Biochemist: The site on this plant leucine-rich repeat mixes exposed aromatic and aliphatic side chains with acids, bases and histidines. How does an antibody Fv cover the greasy parts while satisfying the polar ones?

The target: MLGSSSERDLMWNNITGSIPTEIGNIASLELLLLNGNQFSGSLPDEIGLLTKLKRLQVDENQLSGPIPISFANLTSVRHLHLNNNSFSGQIPSELSKLPNILHLLLDNNNFTGYLPPEFSNISSLRILYVPLIISNNFILYFWKL

The starting Fv: VH: QVQLVQSGAEVKKPGSSVKVSCKASGGTYRYDVISWVRQAPGQGLEWMGWIFLTNGIANYAQKFQGRVIITADESSNTAYMELNSLKSEDTAVYYCAKFNLQNLLTPRVSPERFRIIWGQGTMVTVSS VL: DIVLTQTPLSLPVSLGDQASISCRSSQSLDYDDEYSALHWYLQKPGQSPKLLIYKASNRASGVPDRFSGSGSGTDFTLKISRVEAEDLGVYFCSQLDELGIWTFGAGTKLELK

Here is the predicted structure of the unmutated complex.
């Protein structure tokens, strides 16, 4: 394990199991690319410790549980690709405070509740994919305010 | 193997409309789009718009907004492009192309996953 | 609006020559520090375009290794190390962004001297 590594790229493999909490110990991490695997269990809260993280891609897995509120601490993040999993609960409104977020992909999950109205105020956002209803539909939200 | 088969050539009068079809073979995935591009004789390629095959949400190039209507029939895996109020300047080969929008967003996509598949083209001639 | 400028517009060659085609963008095509949204296609006479190079430097499936792409930001190059007869035709660059908005260069005709 390279402690100074800024990247973890494991895209499109047949990796199973959970994402280890120790991922949060890699403070230099800028890219975490885990999409297209069979990861399961919940997202560790410890990902929120990765203040240099620019891109988190965990789409196309079997992840479940809520989006951790600690993801609001990802001050460098530009890309959150969480789509095509089994995430549940309320999408946290705190994600609206991410200062650099460009792409937020949340569709094709099991979220409940409402789309946080605060998301309409995210001036940095270029792409937002969310379900409005429990269905396979999604909304492309391209915004110029 | 994915193929796009377009409807046949058409000759149209100015002021009329044309509707070109594009049938995709193979599976359709959540973020697949059919994009429409035209090429006037001896000229380059000009993007017109795209549609998601799975939900029918479309995005149009500004030049064509209000004149072009792109639709999809998911059950037949077919997209349609209708161009209204035809002028002689609309004489062109009209292509459809299929690609996955999520692969545009994803870094380091392998050649096996990053595909842009083009239809054979449909000649539309607008003459009086 | 993004403008793509290809040079040259016509490139006469002999078989076996090295060929080089330039594509310049009016704006940076680097999306994030991870990729450039610049792609190359070959259109042979009477055929639809076919993808050669995606995201600046990646060969599409089935494309021979004599084709290579390079560049970042606003300046991109397609090279053919040894031109073969099947390579003749019109080469386009394009920008295809994360929203699926598509812009094309005017093309470069690769033809025999």
């Amino acid at each position: 394990m390279l402690g100074s590594s800024s990247e973890r790229d494991l895209m499109w493999n047949n990796i199973t199991g959970s994402i280890p909490t120790e991922i949060g110990n890699i403070a230099s991490l800028e890219l975490l690319l885990l999409n297209g695997n069979q990861f399961s269990g919940s997202l560790p809260d410890e990902i929120g410790l990765l203040t240099k993280l620019k891109r988190l891609q965990v789409d196309e897995n079997q992840l479940s549980g809520p989006i951790p509120i600690s993801f609001a601490n990802l001050t460098s993040v530009r890309h959150l690709h969480l789509n095509n999993n089994s995430f549940s609960g309320q999408i946290p409104s705190e994600l609206s405070k991410l200062p650099n977020i460009l792409h937020l992909l949340l569709d094709n999950n099991n979220f409940t509740g409402y789309l946080p109205p605060e998301f309409s105020n995210i001036s940095s956002l270029r792409i937002l994919y969310v379900p409005l209803i429990i269905s396979n539909n999604f909304i492309l939200y391209f915004w110029k305010l | 193997q994915v193929q796009l088969v377009q409807s046949g050539a058409e000759v149209k009068k100015p002021g009329s409309s044309v509707k070109v079809s594009c049938k995709a073979s193979g599976g359709t995935y959540r973020y697949d789009v059919i994009s429409w591009v035209r090429q006037a004789p001896g000229q380059g390629l000009e993007w017109m718009g795209w549609i998601f095959l799975t939900n029918g949400i479309a995005n149009y190039a500004q030049k064509f907004q209000g004149r072009v209507i792109i639709t999809a029939d998911e059950s037949s895996n077919t997209a349609y492009m209708e161009l209204n109020s035809l002028k002689s300047e609309d004489t062109a080969v009209y292509y459809c192309a299929k690609f996955n929008l999520q692969n545009l967003l994803t870094p380091r996509v392998s050649p096996e996953r990053f595909r842009i598949i083009w239809g054979q083209g449909t000649m539309v001639t607008v003459s009086s | 609006d993004i403008v793509l400028t290809q040079t040259p517009l016509s490139l006469p060659v002999s078989l076996g020559d090295q060929a080089s085609i330039s594509c310049r963008s009016s704006q940076s095509l680097d999306y994030d520090d991870e990729y450039s949204a610049l792609h190359w296609y070959l259109q042979k006479p009477g055929q639809s375009p076919k993808l050669l190079i995606y995201k600046a430097s990646n060969r599409a499936s089935g494309v021979p290794d004599r084709f290579s792409g390079s560049g970042s930001g606003t300046d991109f190059t397609l090279k053919i190390s040894r031109v073969e007869a099947e390579d003749l035709g019109v080469y386009f660059c394009s920008q295809l962004d994360e929203l699926g908005i598509w812009t094309f260069g005017a093309g470069t005709k690769l033809e025999l001297k």

Structural biologist: All structures and binding effects here are computational predictions, with no experimental measurement behind them. Numbering runs sequentially along each chain. Initially, heavy CDR-H3 reaches target Trp12, Arg55 and Ile127, the other heavy loops meet Phe138, and light-chain acids face target arginines. Each candidate is compared with the reference, the best design so far.

Biochemist: If heavy I57M is made, does binding suffer?

Structural biologist: No, it is predicted to hold steady. In CDR-H2, Ile57 has no persistent target contact, while the longer methionine reaches target Ile139. Heavy Arg30 and Tyr31 each lose a contact, perhaps offsetting that. The reference stays.

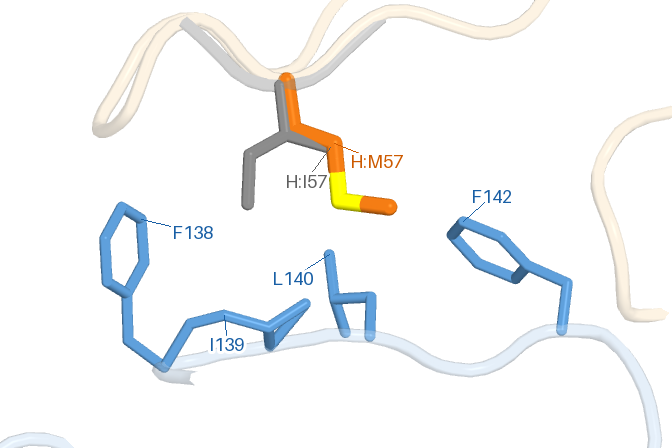
Heavy I57M near target Phe138, Ile139, Leu140 and Phe142, with the old side chain gray, the new one orange and target residues blue. These views use one predicted model apiece and draw its polar contacts as dashes; a bond that most other predictions lack is treated as absent in the text.

Biochemist: How does light A37F rank against the reference?

Structural biologist: Above it in predicted binding, so it becomes the reference. Neither side chain at this CDR-L1 position makes steady contact with the target, so contacts don't explain the gain. The ring might brace neighboring loops.

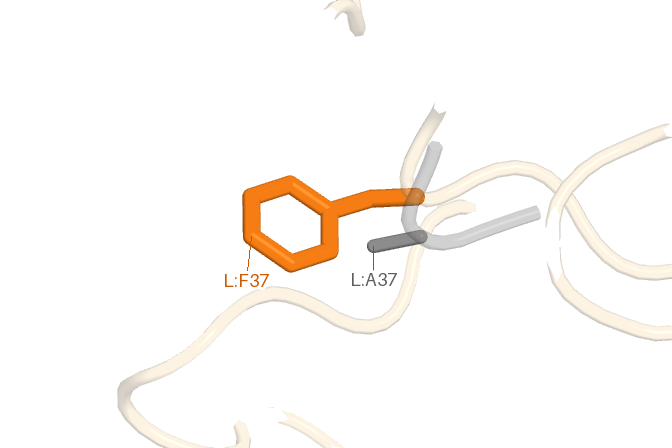
Light A37F, with no target residue close enough to draw.

Biochemist: Imagine changing only heavy R113D. How does affinity compare?

Structural biologist: Predicted affinity is far lower, and the substitution is dropped. Arg113 in CDR-H3 lies against target Trp12, and arginine suits an electron-rich indole. Aspartate makes no lasting contact. Heavy Val109 also leaves Trp12, and heavy Arg30 loses its salt bridge to target Asp107.

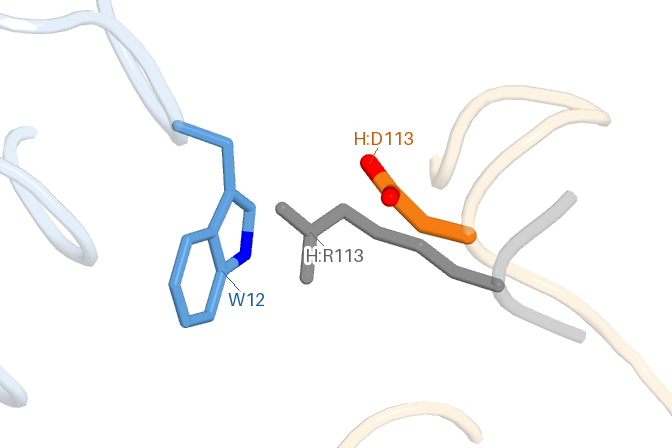
Heavy R113D beside target Trp12.

Biochemist: Does heavy R113S bind less well?

Structural biologist: Yes, much less well in the prediction, so Arg113 stays. Serine also misses target Trp12, and heavy Val109 again loses its hold there. Since serine is neutral, the shared problem is probably the missing arginine rather than an added negative charge.

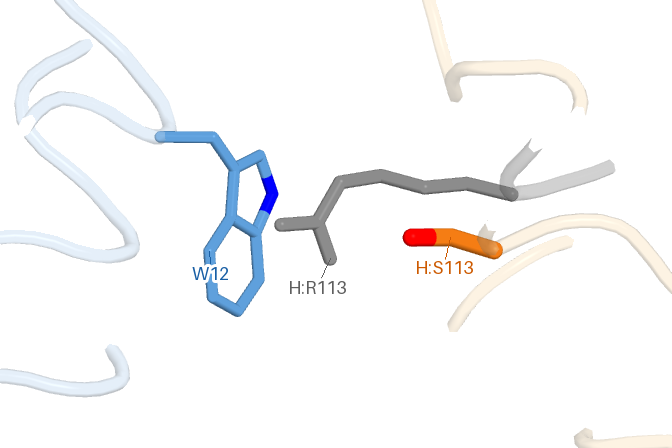
Heavy R113S beside target Trp12.

Biochemist: Is light E98D going to bind worse?

Structural biologist: No, it is predicted to bind better and becomes the reference. Glu98 in CDR-L3 rests on target His103 and Ile127 and pairs with Arg126. Aspartate gives up Ile127, keeps the other two and adds a hydrogen bond to His103. The shorter acid seems better placed, even though heavy Arg30 loses its salt bridge.

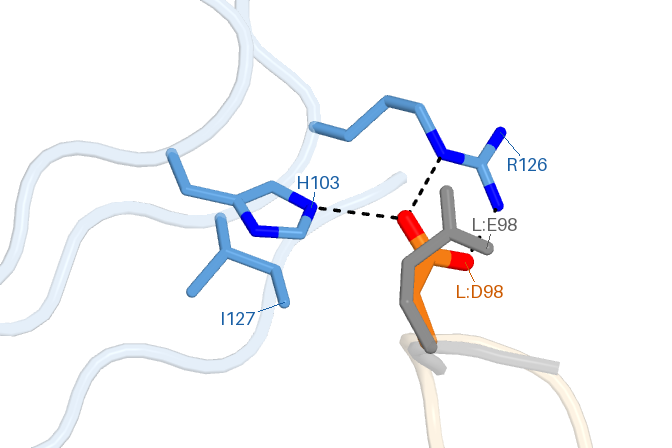
Light E98D with target His103, Arg126 and Ile127.

Biochemist: Is heavy F52W/R108N a tighter or a looser binder?

Structural biologist: Neither; computed affinity matches the reference, which stays. Tryptophan in CDR-H2 sits against target Tyr129 as phenylalanine does. In CDR-H3, Asn108 trades arginine's salt bridge with target Glu7 for hydrogen bonds to Glu7 and Asp9. A neutral donor may suffice there, though the pair could hide opposing effects.

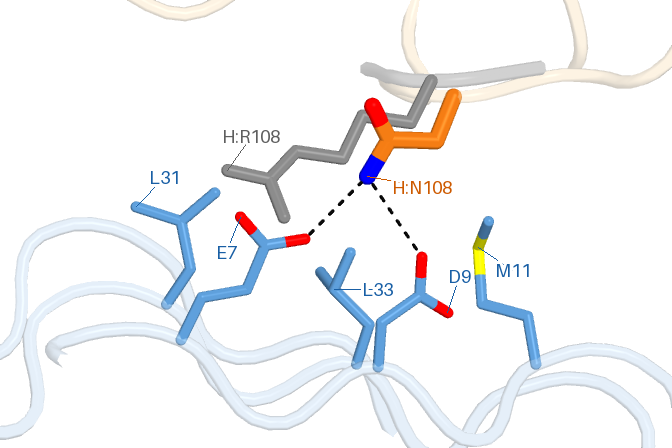
Heavy R108N with target Glu7, Asp9, Met11, Leu31 and Leu33.

Biochemist: Would binding suffer with heavy A58T/light D97N?

Structural biologist: No, it is expected to hold steady. Heavy position 58 in CDR-H2 stays clear of the target, and light position 97 in CDR-L3 only grazes target Arg126, charged or not. Heavy Arg30 regains its salt bridge, but the pair is not kept.

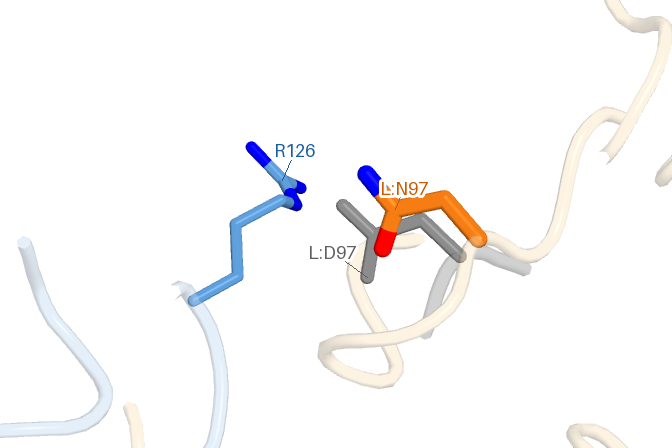
Light D97N near target Arg126.

Biochemist: Where does heavy F52L/Q102L rank?

Structural biologist: Level with the reference in predicted binding, and it is set aside. Leu52 largely withdraws from target Tyr129. Leu102 in CDR-H3 cannot make glutamine's hydrogen bonds to target Asp59 and Asn83, while heavy Tyr31 gains contact with target Leu105. The lost interactions appear dispensable, perhaps because water competes well for those polar groups.

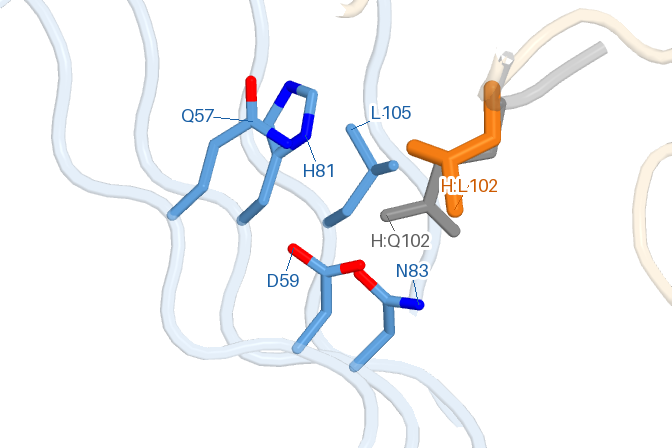
Heavy Q102L with target Gln57, Asp59, His81, Asn83 and Leu105.

Biochemist: Imagine heavy L101N/light D97N. How does affinity compare?

Structural biologist: Predicted affinity is higher, and both substitutions enter the reference. Leu101 in CDR-H3 only brushes target Tyr129, whereas asparagine hydrogen-bonds to it. Light Asn97 still just skims target Arg126, and heavy Gln102 loses its hydrogen bonds. The new bond is a plausible cause, but neither substitution is tested alone.

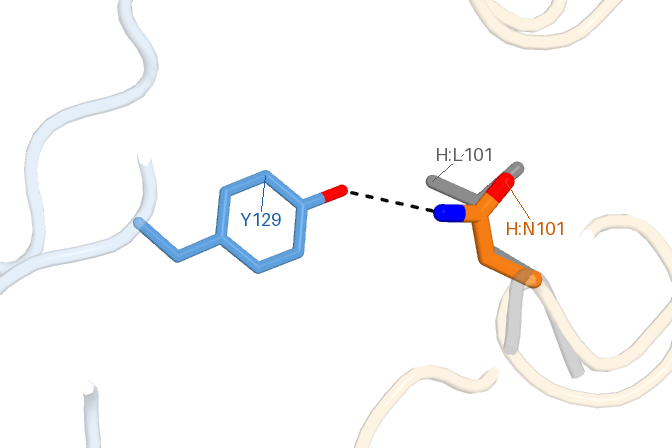
Heavy L101N beside target Tyr129.

Biochemist: Does heavy L105S bind less well?

Structural biologist: Yes, far less well by prediction, so leucine stays. This CDR-H3 residue hydrogen-bonds to target Arg55 through its backbone, which serine preserves. But serine loses leucine's packing against target Ile127, and heavy Arg30 and Tyr31 shed contacts too. Nonpolar bulk seems to matter here.

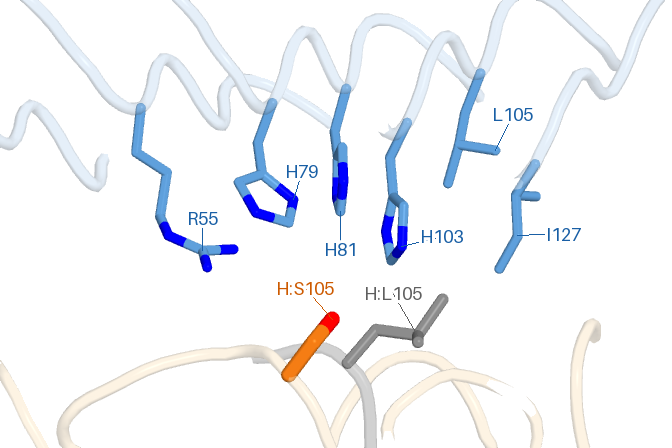
Heavy L105S with target Arg55, His79, His81, His103, Leu105 and Ile127.

Biochemist: Is heavy N103L/light L99Q going to bind worse?

Structural biologist: No, about equally in the model, and the reference stays. Heavy Leu103 in CDR-H3 settles against target Trp12, which asparagine hardly reaches. Light Gln99 in CDR-L3 exchanges leucine's packing on target Arg126, Ile127 and Phe142 for a hydrogen bond to the Arg126 backbone and contact with Leu145. Light Tyr31 leaves target His79 and His103. Gains and losses may cancel.

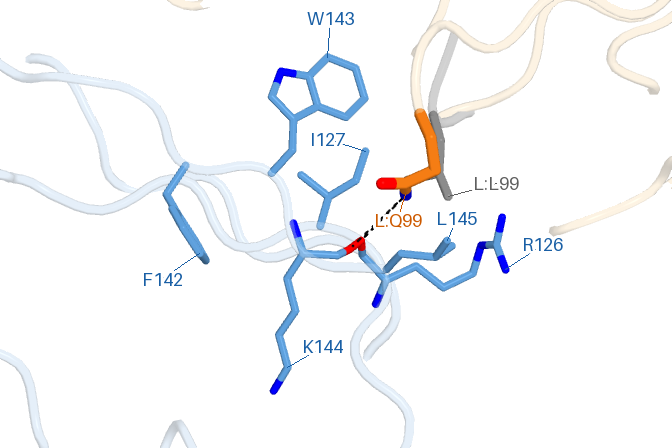
Light L99Q with target Arg126, Ile127, Phe142, Trp143, Lys144 and Leu145.

Biochemist: Is heavy I57N/N103F tighter or looser?

Structural biologist: Neither; predicted affinity matches, so it is not adopted. Ile57 by now leans on target Leu140, and asparagine keeps only a glancing contact. Phe103 adds packing against target Trp12. Again, extra contact with that indole comes with losses elsewhere and no net gain.

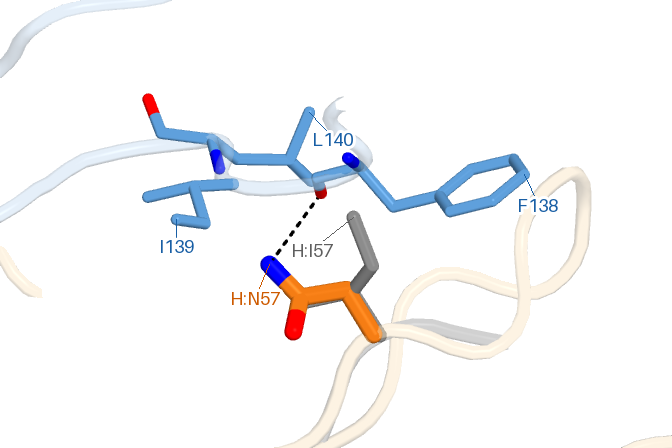
Heavy I57N with target Phe138, Ile139 and Leu140.

Biochemist: If heavy T106L is made, does binding suffer?

Structural biologist: Yes, it is predicted to suffer greatly, so threonine stays. Thr106 in CDR-H3 touches target Met11 and hydrogen-bonds to Gln57. Leucine does neither, and heavy Val109 slips off target Trp12. A bulkier side chain without a hydroxyl probably unsettles the loop.

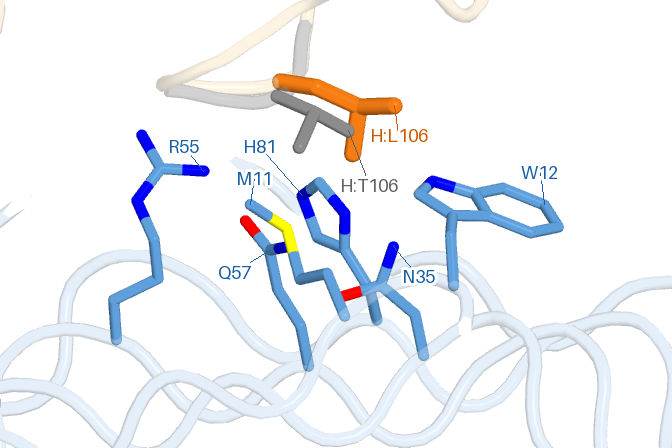
Heavy T106L with target Met11, Trp12, Asn35, Arg55, Gln57 and His81.

Biochemist: How does light E34D rank?

Structural biologist: Level in predicted binding, leaving the reference unchanged. Glu34 in CDR-L1 contacts target Leu31 but lies near the like-charged Glu7. Aspartate retreats from both, perhaps trading packing for less repulsion. Light Asp32 also loses its salt bridge to target Arg78.

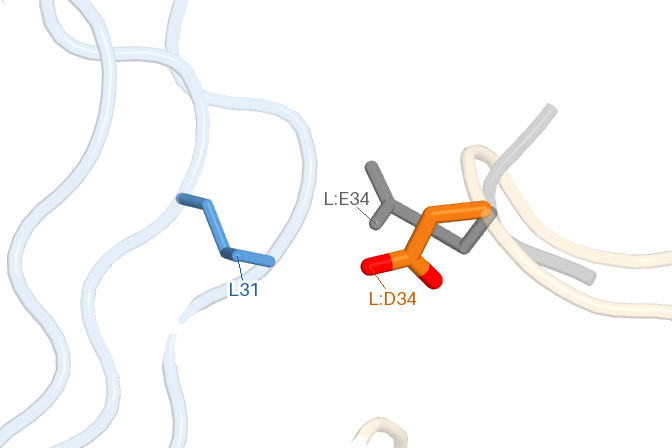
Light E34D near target Leu31.

Biochemist: Imagine only light D32N. How does affinity compare?

Structural biologist: Predicted affinity is roughly unchanged, and aspartate stays. Asp32 in CDR-L1 forms salt bridges with target Arg55 and Arg78, while asparagine keeps only the hydrogen bond to His79. However, light Asp33 takes over Arg78 and light Glu34 takes Arg55, suggesting that the loop's acids can cover for one another.

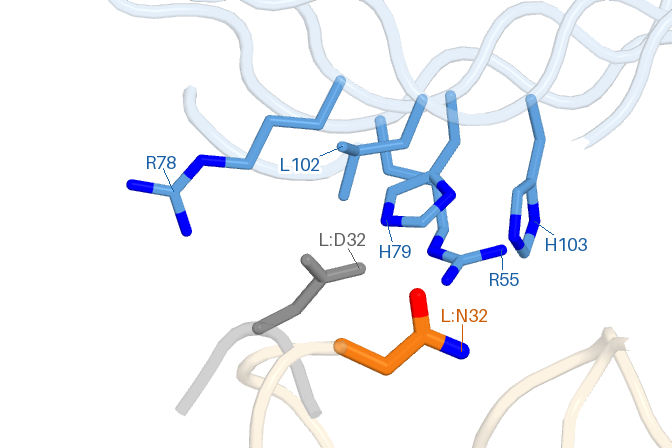
Light D32N with target Arg55, Arg78, His79, Leu102 and His103.

Biochemist: Which design is best overall?

Structural biologist: The one carrying heavy L101N and light A37F/D97N/E98D. It is predicted to bind far better than the start, with a confidently modelled interface.

Its sequence: VH: QVQLVQSGAEVKKPGSSVKVSCKASGGTYRYDVISWVRQAPGQGLEWMGWIFLTNGIANYAQKFQGRVIITADESSNTAYMELNSLKSEDTAVYYCAKFNNQNLLTPRVSPERFRIIWGQGTMVTVSS VL: DIVLTQTPLSLPVSLGDQASISCRSSQSLDYDDEYSFLHWYLQKPGQSPKLLIYKASNRASGVPDRFSGSGSGTDFTLKISRVEAEDLGVYFCSQLNDLGIWTFGAGTKLELK

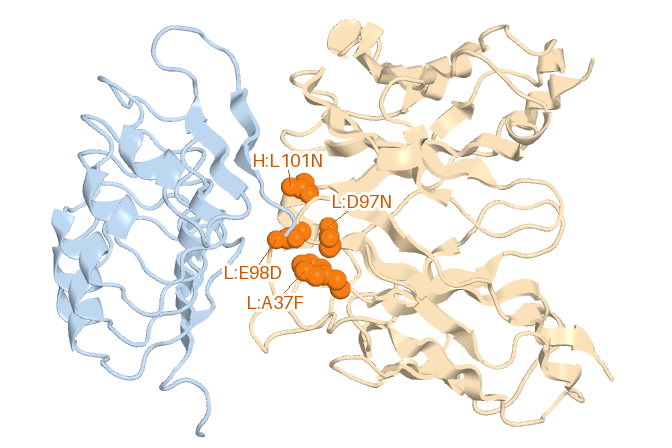
The final complex, with the target pale blue, the binder pale orange and side chains that differ from the start as orange spheres.

Biochemist: So what does this target want from a binder?

Structural biologist: The predictions favor a CDR-H3 with arginine at heavy 113 against target Trp12, leucine's nonpolar bulk at heavy 105 against Ile127, and a small hydroxyl-bearing threonine at heavy 106 between Met11 and Gln57. They favor a short acid at light 98 for target His103 and Arg126, phenylalanine at light 37 for unclear reasons, and asparagine at heavy 101 facing target Tyr129, assessed only alongside light Asn97.

Heavy 52, 57, 102 and 108 look more tolerant, mostly on evidence from pairs, as do the individual acids at light 32 and 34. The changes to avoid are small polar residues at heavy 105 or 113 and leucine at heavy 106.